# Tuning a nanobody against a molybdopterin synthase subunit

The target is the molybdopterin synthase sulfur carrier subunit from Pseudidiomarina: MVKVKFFAALRERLNCAELTLDCGPNETLATLRARLVDLHPSWQTELHDKDVLCAKNFSFCGWQDRVSAGDELAFFPPVTGG

The starting binder is a nanobody: QVQLQESGGGLVQAGGSLRLSCAASGTISSINISGWYRQAPGKERELVAGIDSDGDTKYADSVKGRFTISRDNAKNTVYLQMNSLKPEDTAVYYCAVMAPYSSGRAGFEQYWGQGTQVTVSS

The two are predicted to dock like this:
Amino acid sequence: MVKVKFFAALRERLNCAELTLDCGPNETLATLRARLVDLHPSWQTELHDKDVLCAKNFSFCGWQDRVSAGDELAFFPPVTGG
Amino acid sequence: QVQLQESGGGLVQAGGSLRLSCAASGTISSINISGWYRQAPGKERELVAGIDSDGDTKYADSVKGRFTISRDNAKNTVYLQMNSLKPEDTAVYYCAVMAPYSSGRAGFEQYWGQGTQVTVSS
């Protein structure tokens, strides 16, 4: 299982602060982002159509970085006030 | 521009304690994610402890129960309390902070300190 948190305006626009998700052996940040939209189609505008930043285990990461069970992921909007 | 100043490192005997501080300067109004990393000679840098803006924490298994991360948002400072220190904790400790641009620009940046040496003698 992987813990996912949403911060700043993203948290409010999704009406979701955090959730947990199962994790496959070849999961990346990009595939997980796509799976979140599959599970929550109303999130497509915020998570698919807009720029989003990601962090893994308290460090910025790339979208091709691997995700393992027990990881904590965070998604951030590109602009908080705008 | 954000700059990080670590302090509190030094030489300590095994079983002792140290408290590291990481003071952020510049225009950061809040820190969303911060953490401490360490790198011993000949080894890769590893996460020691992290804390987010909700107060949730994560620790490396090797330091659980001995180290405590905390933050003081009024001072833009992140602390690492290190108790029951072991020679294996000897490393350069780096502070890292992830925060949004203060001007409302798109994105978040990760900022790193210069590092502070911690040496634990047996």
């Amino acid at each position: 299982m992987v813990k996912v948190k949403f911060f700043a305006a993203l948290r409010e626009r999704l009406n979701c602060a955090e959730l947990t998700l199962d994790c496959g052996p070849n999961e990346t940040l990009a595939t997980l982002r796509a799976r979140l939209v599959d599970l929550h189609p109303s999130w497509q505008t915020e998570l698919h159509d807009k720029d989003v930043l990601c962090a893994k285990n308290f460090s910025f990461c790339g979208w091709q970085d691997r995700v393992s069970a027990g990881d904590e992921l965070a998604f951030f909007p590109p602009v908080t006030g705008g | 521009q954000v700059q990080l100043q670590e302090s509190g490192g030094g030489l300590v005997q095994a079983g002792g304690s140290l408290r590291l501080s990481c003071a952020a300067s510049g225009t950061i109004s809040s820190i969303n994610i911060s953490g401490w990393y360490r790198q011993a000679p000949g080894k890769e840098r590893e996460l020691v402890a992290g804390i987010d803006s909700d107060g949730d924490t994560k620790y490396a298994d090797s330091v659980k129960g001995r180290f405590t991360i905390s933050r003081d948002n009024a001072k833009n400072t992140v602390y690492l309390q290190m108790n029951s220190l072991k020679p294996e904790d000897t490393a350069v400790y780096y502070c890292a902070v992830m925060a949004p641009y203060s001007s409302g620009r798109a994105g978040f940046e990760q900022y790193w300190g210069q590092g502070t040496q911690v040496t634990v003698s047996s």

The site spans a strand face bearing Lys3, Lys5, Phe7 and Phe76, the nearby helix residue Arg11, a loop from Asn57 to Phe60, and the C-terminal tail. Nanobody numbering is sequential, without an antibody scheme.

Nothing here is measured in a lab: every structure and outcome comes from a prediction model. Each round mutates the best design so far, called the parent sequence.

## The target's tail and lysines

Round 1 makes Gly104Ala in CDR3, probably a neutral change. Glycine only grazes target Val79, and alanine finds no lasting partner. Contacts added elsewhere bring no net benefit, so glycine stays.

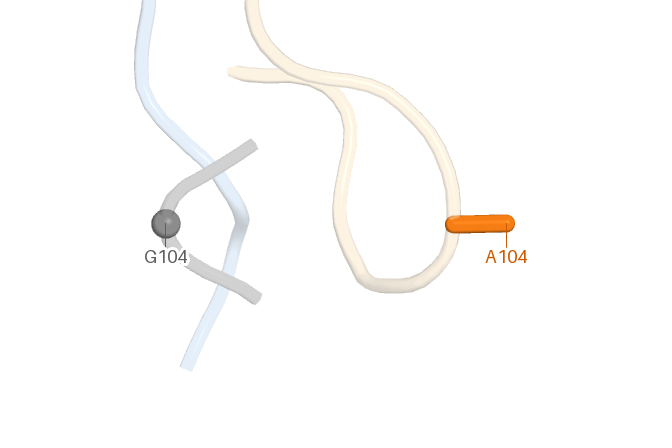
Gly104Ala, with the old binder overlaid on the new pose and no target residue in range; close-ups show old side chains gray, new ones orange and target residues blue. Only one of the repeated predictions is pictured each time, with dashes for its possible hydrogen bonds; the text counts only contacts that most of the models share.

The Asp56Tyr variant, in CDR2, is predicted to bind worse and is dropped. Aspartate forms salt bridges with target Lys3 and Lys5, despite the like charge of nearby Glu18. With neutral, bulky tyrosine, the model cannot place the binder reliably.

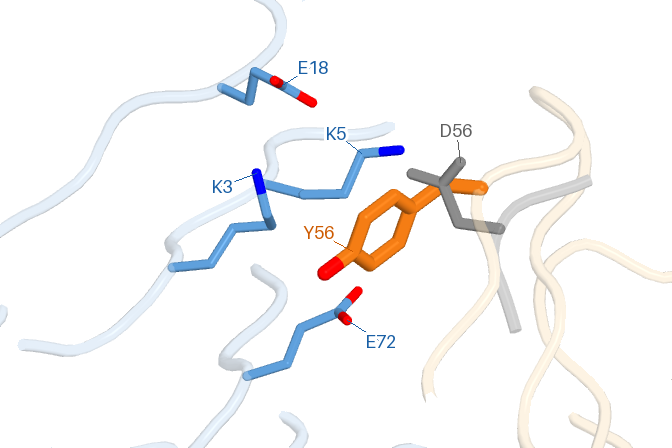
Asp56Tyr beside target Lys3, Lys5, Glu18 and Glu72.

The Asp56Gln variant is expected to lose affinity too, and its placement is again uncertain. Glutamine is polar and slimmer than tyrosine, so the common problem is plausibly the missing negative charge. Asp56 stays.

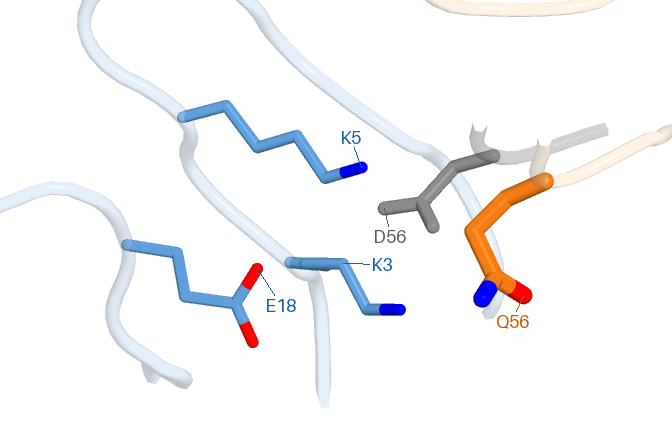
Asp56Gln beside target Lys3, Lys5 and Glu18.

Round 4 changes CDR3 by Gly107Arg, and predicted binding improves. Glycine skims target Leu53, Pro78 and Val79; arginine skims just Pro78 and Val79. The gains lie elsewhere: binder Pro100 and the Gly104 backbone engage target Thr80, and binder Asn32 meets Phe76. Replacing a flexible glycine may settle the loop against the tail. Arg107 joins the parent sequence.

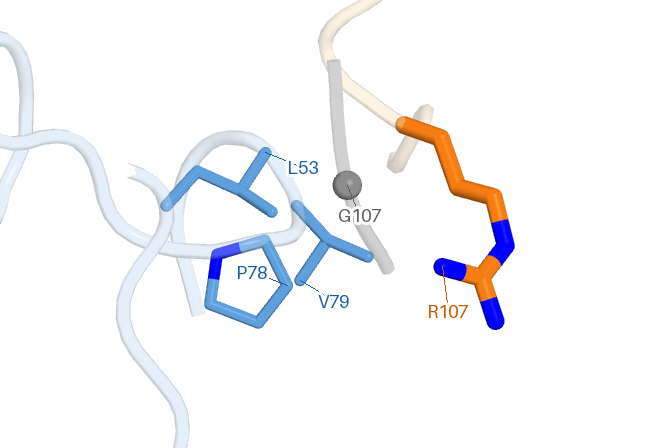
Gly107Arg near target Leu53, Pro78 and Val79.

## Around the target's Phe58 loop

Lys58Tyr, in the binder's CDR2, probably makes a worse binder. Both side chains rest on target Phe58, but only lysine hydrogen-bonds to the target's Gly70 backbone. Binder Leu47 also loses its hold on the Phe58 loop. A flexible chain with an amine tip seems to fit better than a ring, and lysine stays.

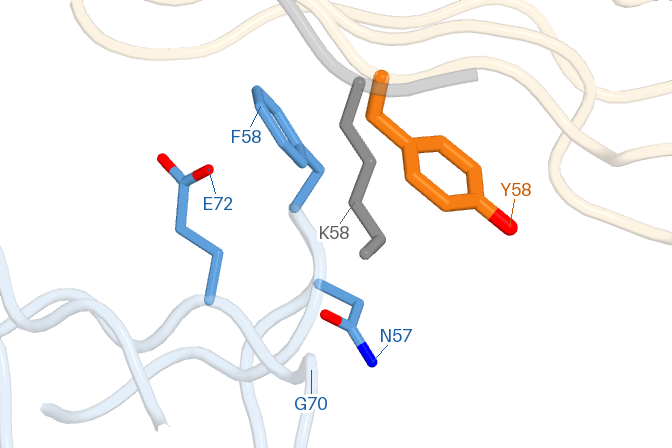
Binder Lys58Tyr among target Asn57, Phe58, Gly70 and Glu72.

The Gly50Pro variant, also in CDR2, binds worse in the prediction and is set aside. Glycine lightly touches target Phe58, while proline yields no trustworthy complex. Its ring adds bulk and restricts the backbone, and either could be responsible.

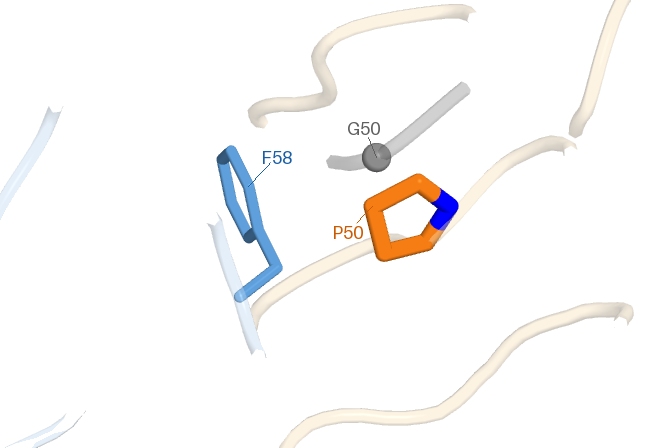
Gly50Pro next to target Phe58.

The Met98Ile variant, in CDR3, is expected to gain affinity. Isoleucine gives up methionine's contact with target Ala55 but keeps Ser59, Phe60 and Phe76. Framework Tyr37 now hydrogen-bonds to the target's Asn57 backbone and leans on Ser59. The shorter, branched side chain may let that loop sit closer. Ile98 is carried forward.

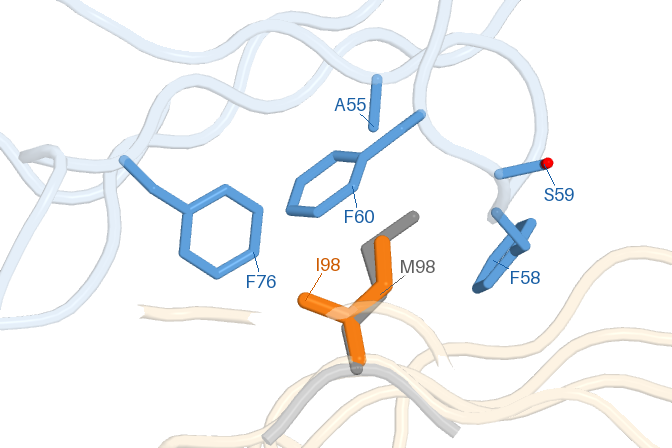
Met98Ile with target Ala55, Phe58, Ser59, Phe60 and Phe76.

## From the tail to the Phe7 strand

Round 8 changes CDR3 by Arg105Tyr, with no net effect on predicted binding. Arginine lies against target Val79, and tyrosine extends that contact to Gly81. Glycine offers a ring little surface to bury, which may be why the extra reach adds nothing. Arg105 remains.

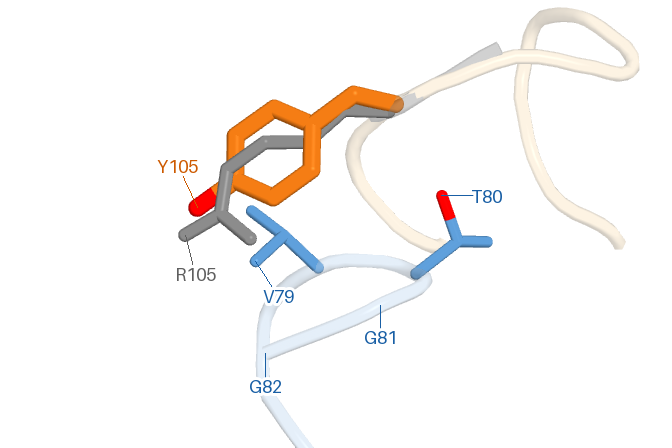
Arg105Tyr along target Val79, Thr80, Gly81 and Gly82.

Asp54His, in CDR2, probably weakens binding. Aspartate pairs with target Lys5 and Arg11. Histidine touches Lys5, Phe7 and Ala17 and hydrogen-bonds to Arg11, but the salt bridges go, as does the link from binder Asp56 to target Lys3. A mostly neutral ring seems a poor substitute in this positive patch, so it is not kept.

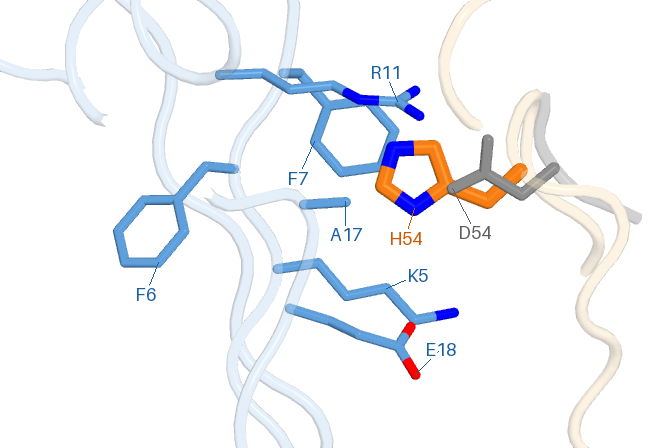
Asp54His facing target Lys5, Phe7, Arg11 and Ala17.

The Asn32Tyr variant, in CDR1, is modelled to bind better and becomes the parent sequence. Asparagine meets only target Phe76, whereas tyrosine also covers Phe7 and Ala8. A broad aromatic ring likely suits this hydrophobic surface better than a small amide.

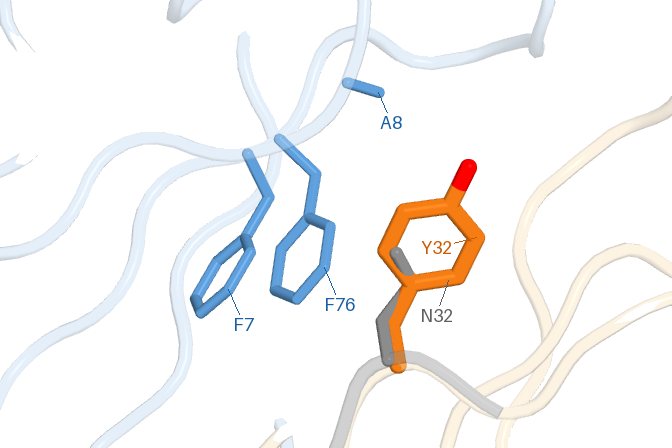
Asn32Tyr against target Phe7, Ala8 and Phe76.

The Asp54His variant, now built with Tyr32 present, is again expected to lose affinity. Histidine makes its earlier contacts and also presses against target Arg11, yet the same salt bridges disappear. Charge pairing appears to matter more here than added surface. Asp54 stays.

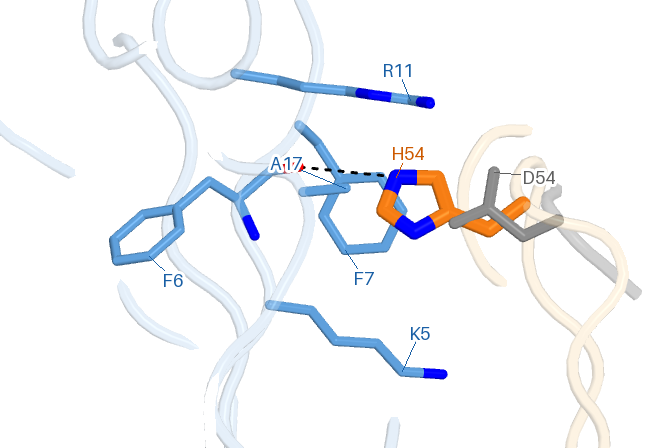
Asp54His in the Tyr32 background, near target Lys5, Phe7, Arg11 and Ala17.

## The aromatic patch and its edges

Round 12 changes CDR2 by Gly50Arg, and predicted binding falls sharply. Arginine turns glycine's light touch on target Phe58 into real packing and adds a salt bridge to Glu72. Other binder residues gain contact with Phe58, but Lys58 loses it, while Ile33 leaves target Phe7 and Leu47 leaves Asn57. The long side chain seems to disrupt the surrounding fit, so glycine stays.

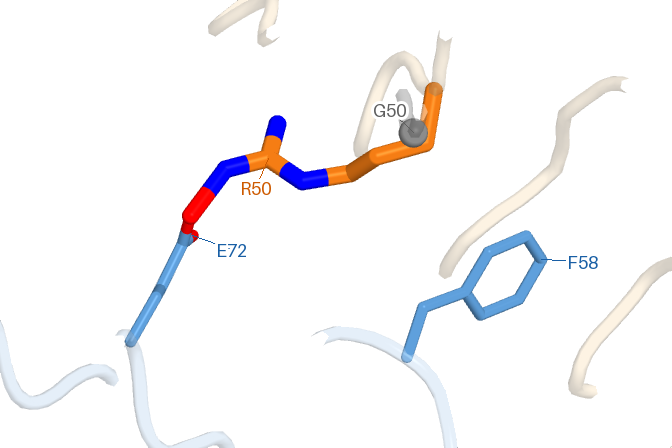
Gly50Arg beside target Phe58 and Glu72.

Ser29Ala + Ile33Met + Ala99Pro + Pro100Leu, spanning CDR1 and CDR3, probably gives a better binder, and the whole set is carried forward. Positions 29 and 99 have no stable target contact before or after. Met33 covers target Phe7, Phe58 and Phe76 as isoleucine did, and Leu100 replaces proline against Thr80.

Elsewhere, binder Tyr32 swaps packing on Ala8 for a hydrogen bond to its backbone, Phe108 gains Phe60, and Gln110 bonds to the Phe58 backbone. The binder's Asp56 lets go of Lys3, and Ile98 of Ser59. A subtle reseating is plausible, but no single mutation can take the credit.

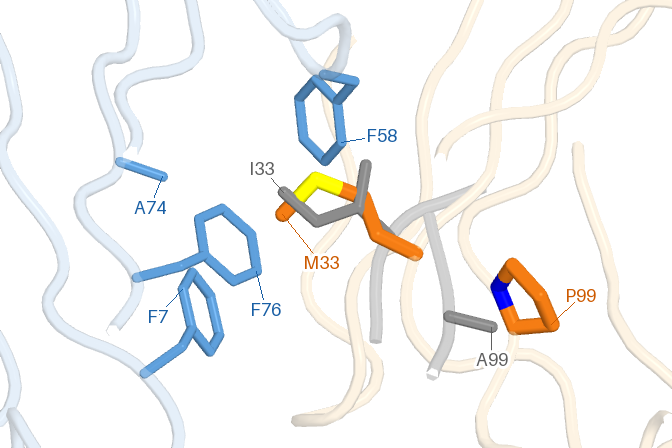
Ile33Met and Ala99Pro, with target Phe7, Phe58, Ala74 and Phe76.

The Phe108Leu variant, in CDR3, is predicted to bind worse and is discarded. Leucine keeps target Phe60, Phe76 and Thr80 and the backbone hydrogen bond with Pro78, but loses phenylalanine's reach to Ala8, Pro77 and Val79. Binder Leu100 and Ala106 also lose contacts with Thr80. The larger ring apparently ties the aromatic patch to the tail.

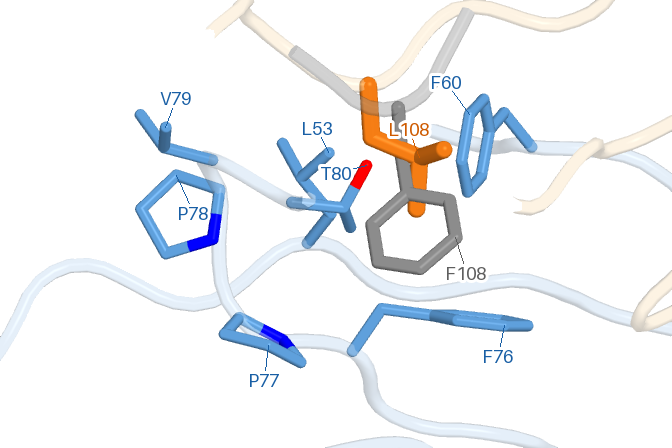
Phe108Leu among target Phe60, Phe76, Pro77, Pro78, Val79 and Thr80.

The Gly50Ser variant, in CDR2, is expected to lose a great deal of affinity and is rejected. Even this small side chain beside target Phe58 leaves the model without a dependable pose. Taken with proline and arginine, it suggests that the position needs glycine's lack of bulk or its backbone freedom.

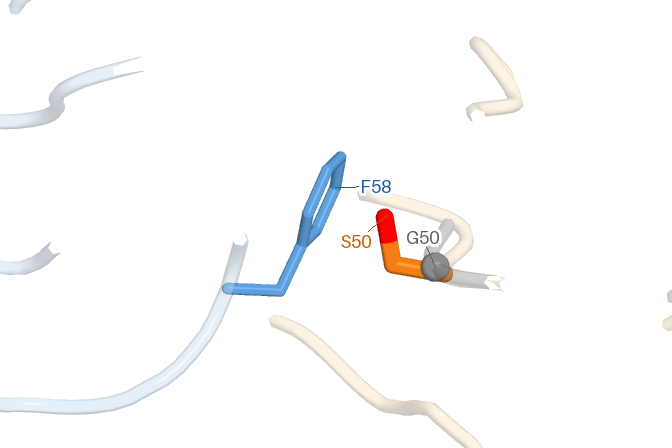
Gly50Ser overlaid on the parent's pose, next to target Phe58.

Round 16 changes CDR3 by Gln110Leu, and predicted binding is badly impaired. Glutamine rests on target Ser59 and Phe60 and hydrogen-bonds to Ser59 and the backbones of Phe58 and Phe60. Leucine's side chain cannot make such bonds, a likely reason that no convincing complex emerges. Gln110 stays.

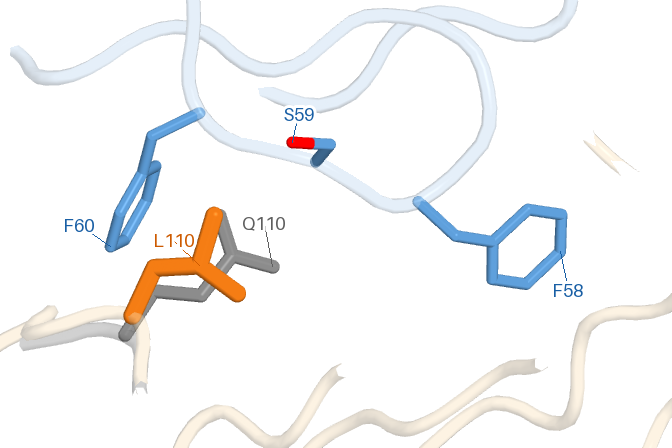
Gln110Leu overlaid on the parent's pose, with target Phe58, Ser59 and Phe60.

## What this target wants

The best design carries Ser29Ala + Asn32Tyr + Ile33Met + Met98Ile + Ala99Pro + Pro100Leu + Gly107Arg. It has a confidently modelled interface and is predicted to bind far better than the starting nanobody.

Its sequence is: QVQLQESGGGLVQAGGSLRLSCAASGTIASIYMSGWYRQAPGKERELVAGIDSDGDTKYADSVKGRFTISRDNAKNTVYLQMNSLKPEDTAVYYCAVIPLYSSGRARFEQYWGQGTQVTVSS

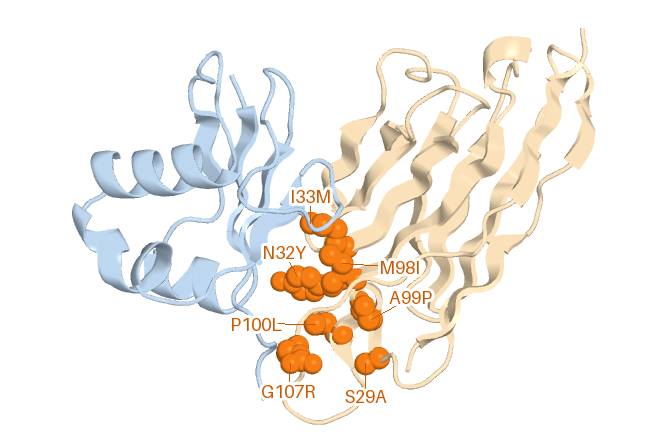
The final complex, with the target pale blue, the binder pale orange and mutated side chains as orange spheres.

The predictions favor hydrophobic cover for the target's Phe7, Phe58, Phe60 and Phe76: aromatic rings at binder positions 32 and 108, supported by Met33 and Ile98. Along the tail, they prefer arginine to glycine at 107, perhaps for loop shape, while the changes tried at 104 and 105 make little difference.

Around that core, they favor aspartates at binder positions 54 and 56, which join Asp52 in pairing with target Lys5, while Asp54 also reaches Arg11. Hydrogen bonds to the target's backbone come from binder Gln110, Lys58 and the unmutated Tyr37.

They argue against neutralizing Asp54 or Asp56, shrinking Phe108, or trading the polar tips of binder Lys58 and Gln110 for hydrophobic bulk. They also favor leaving Gly50 alone, even when a replacement offers a new salt bridge.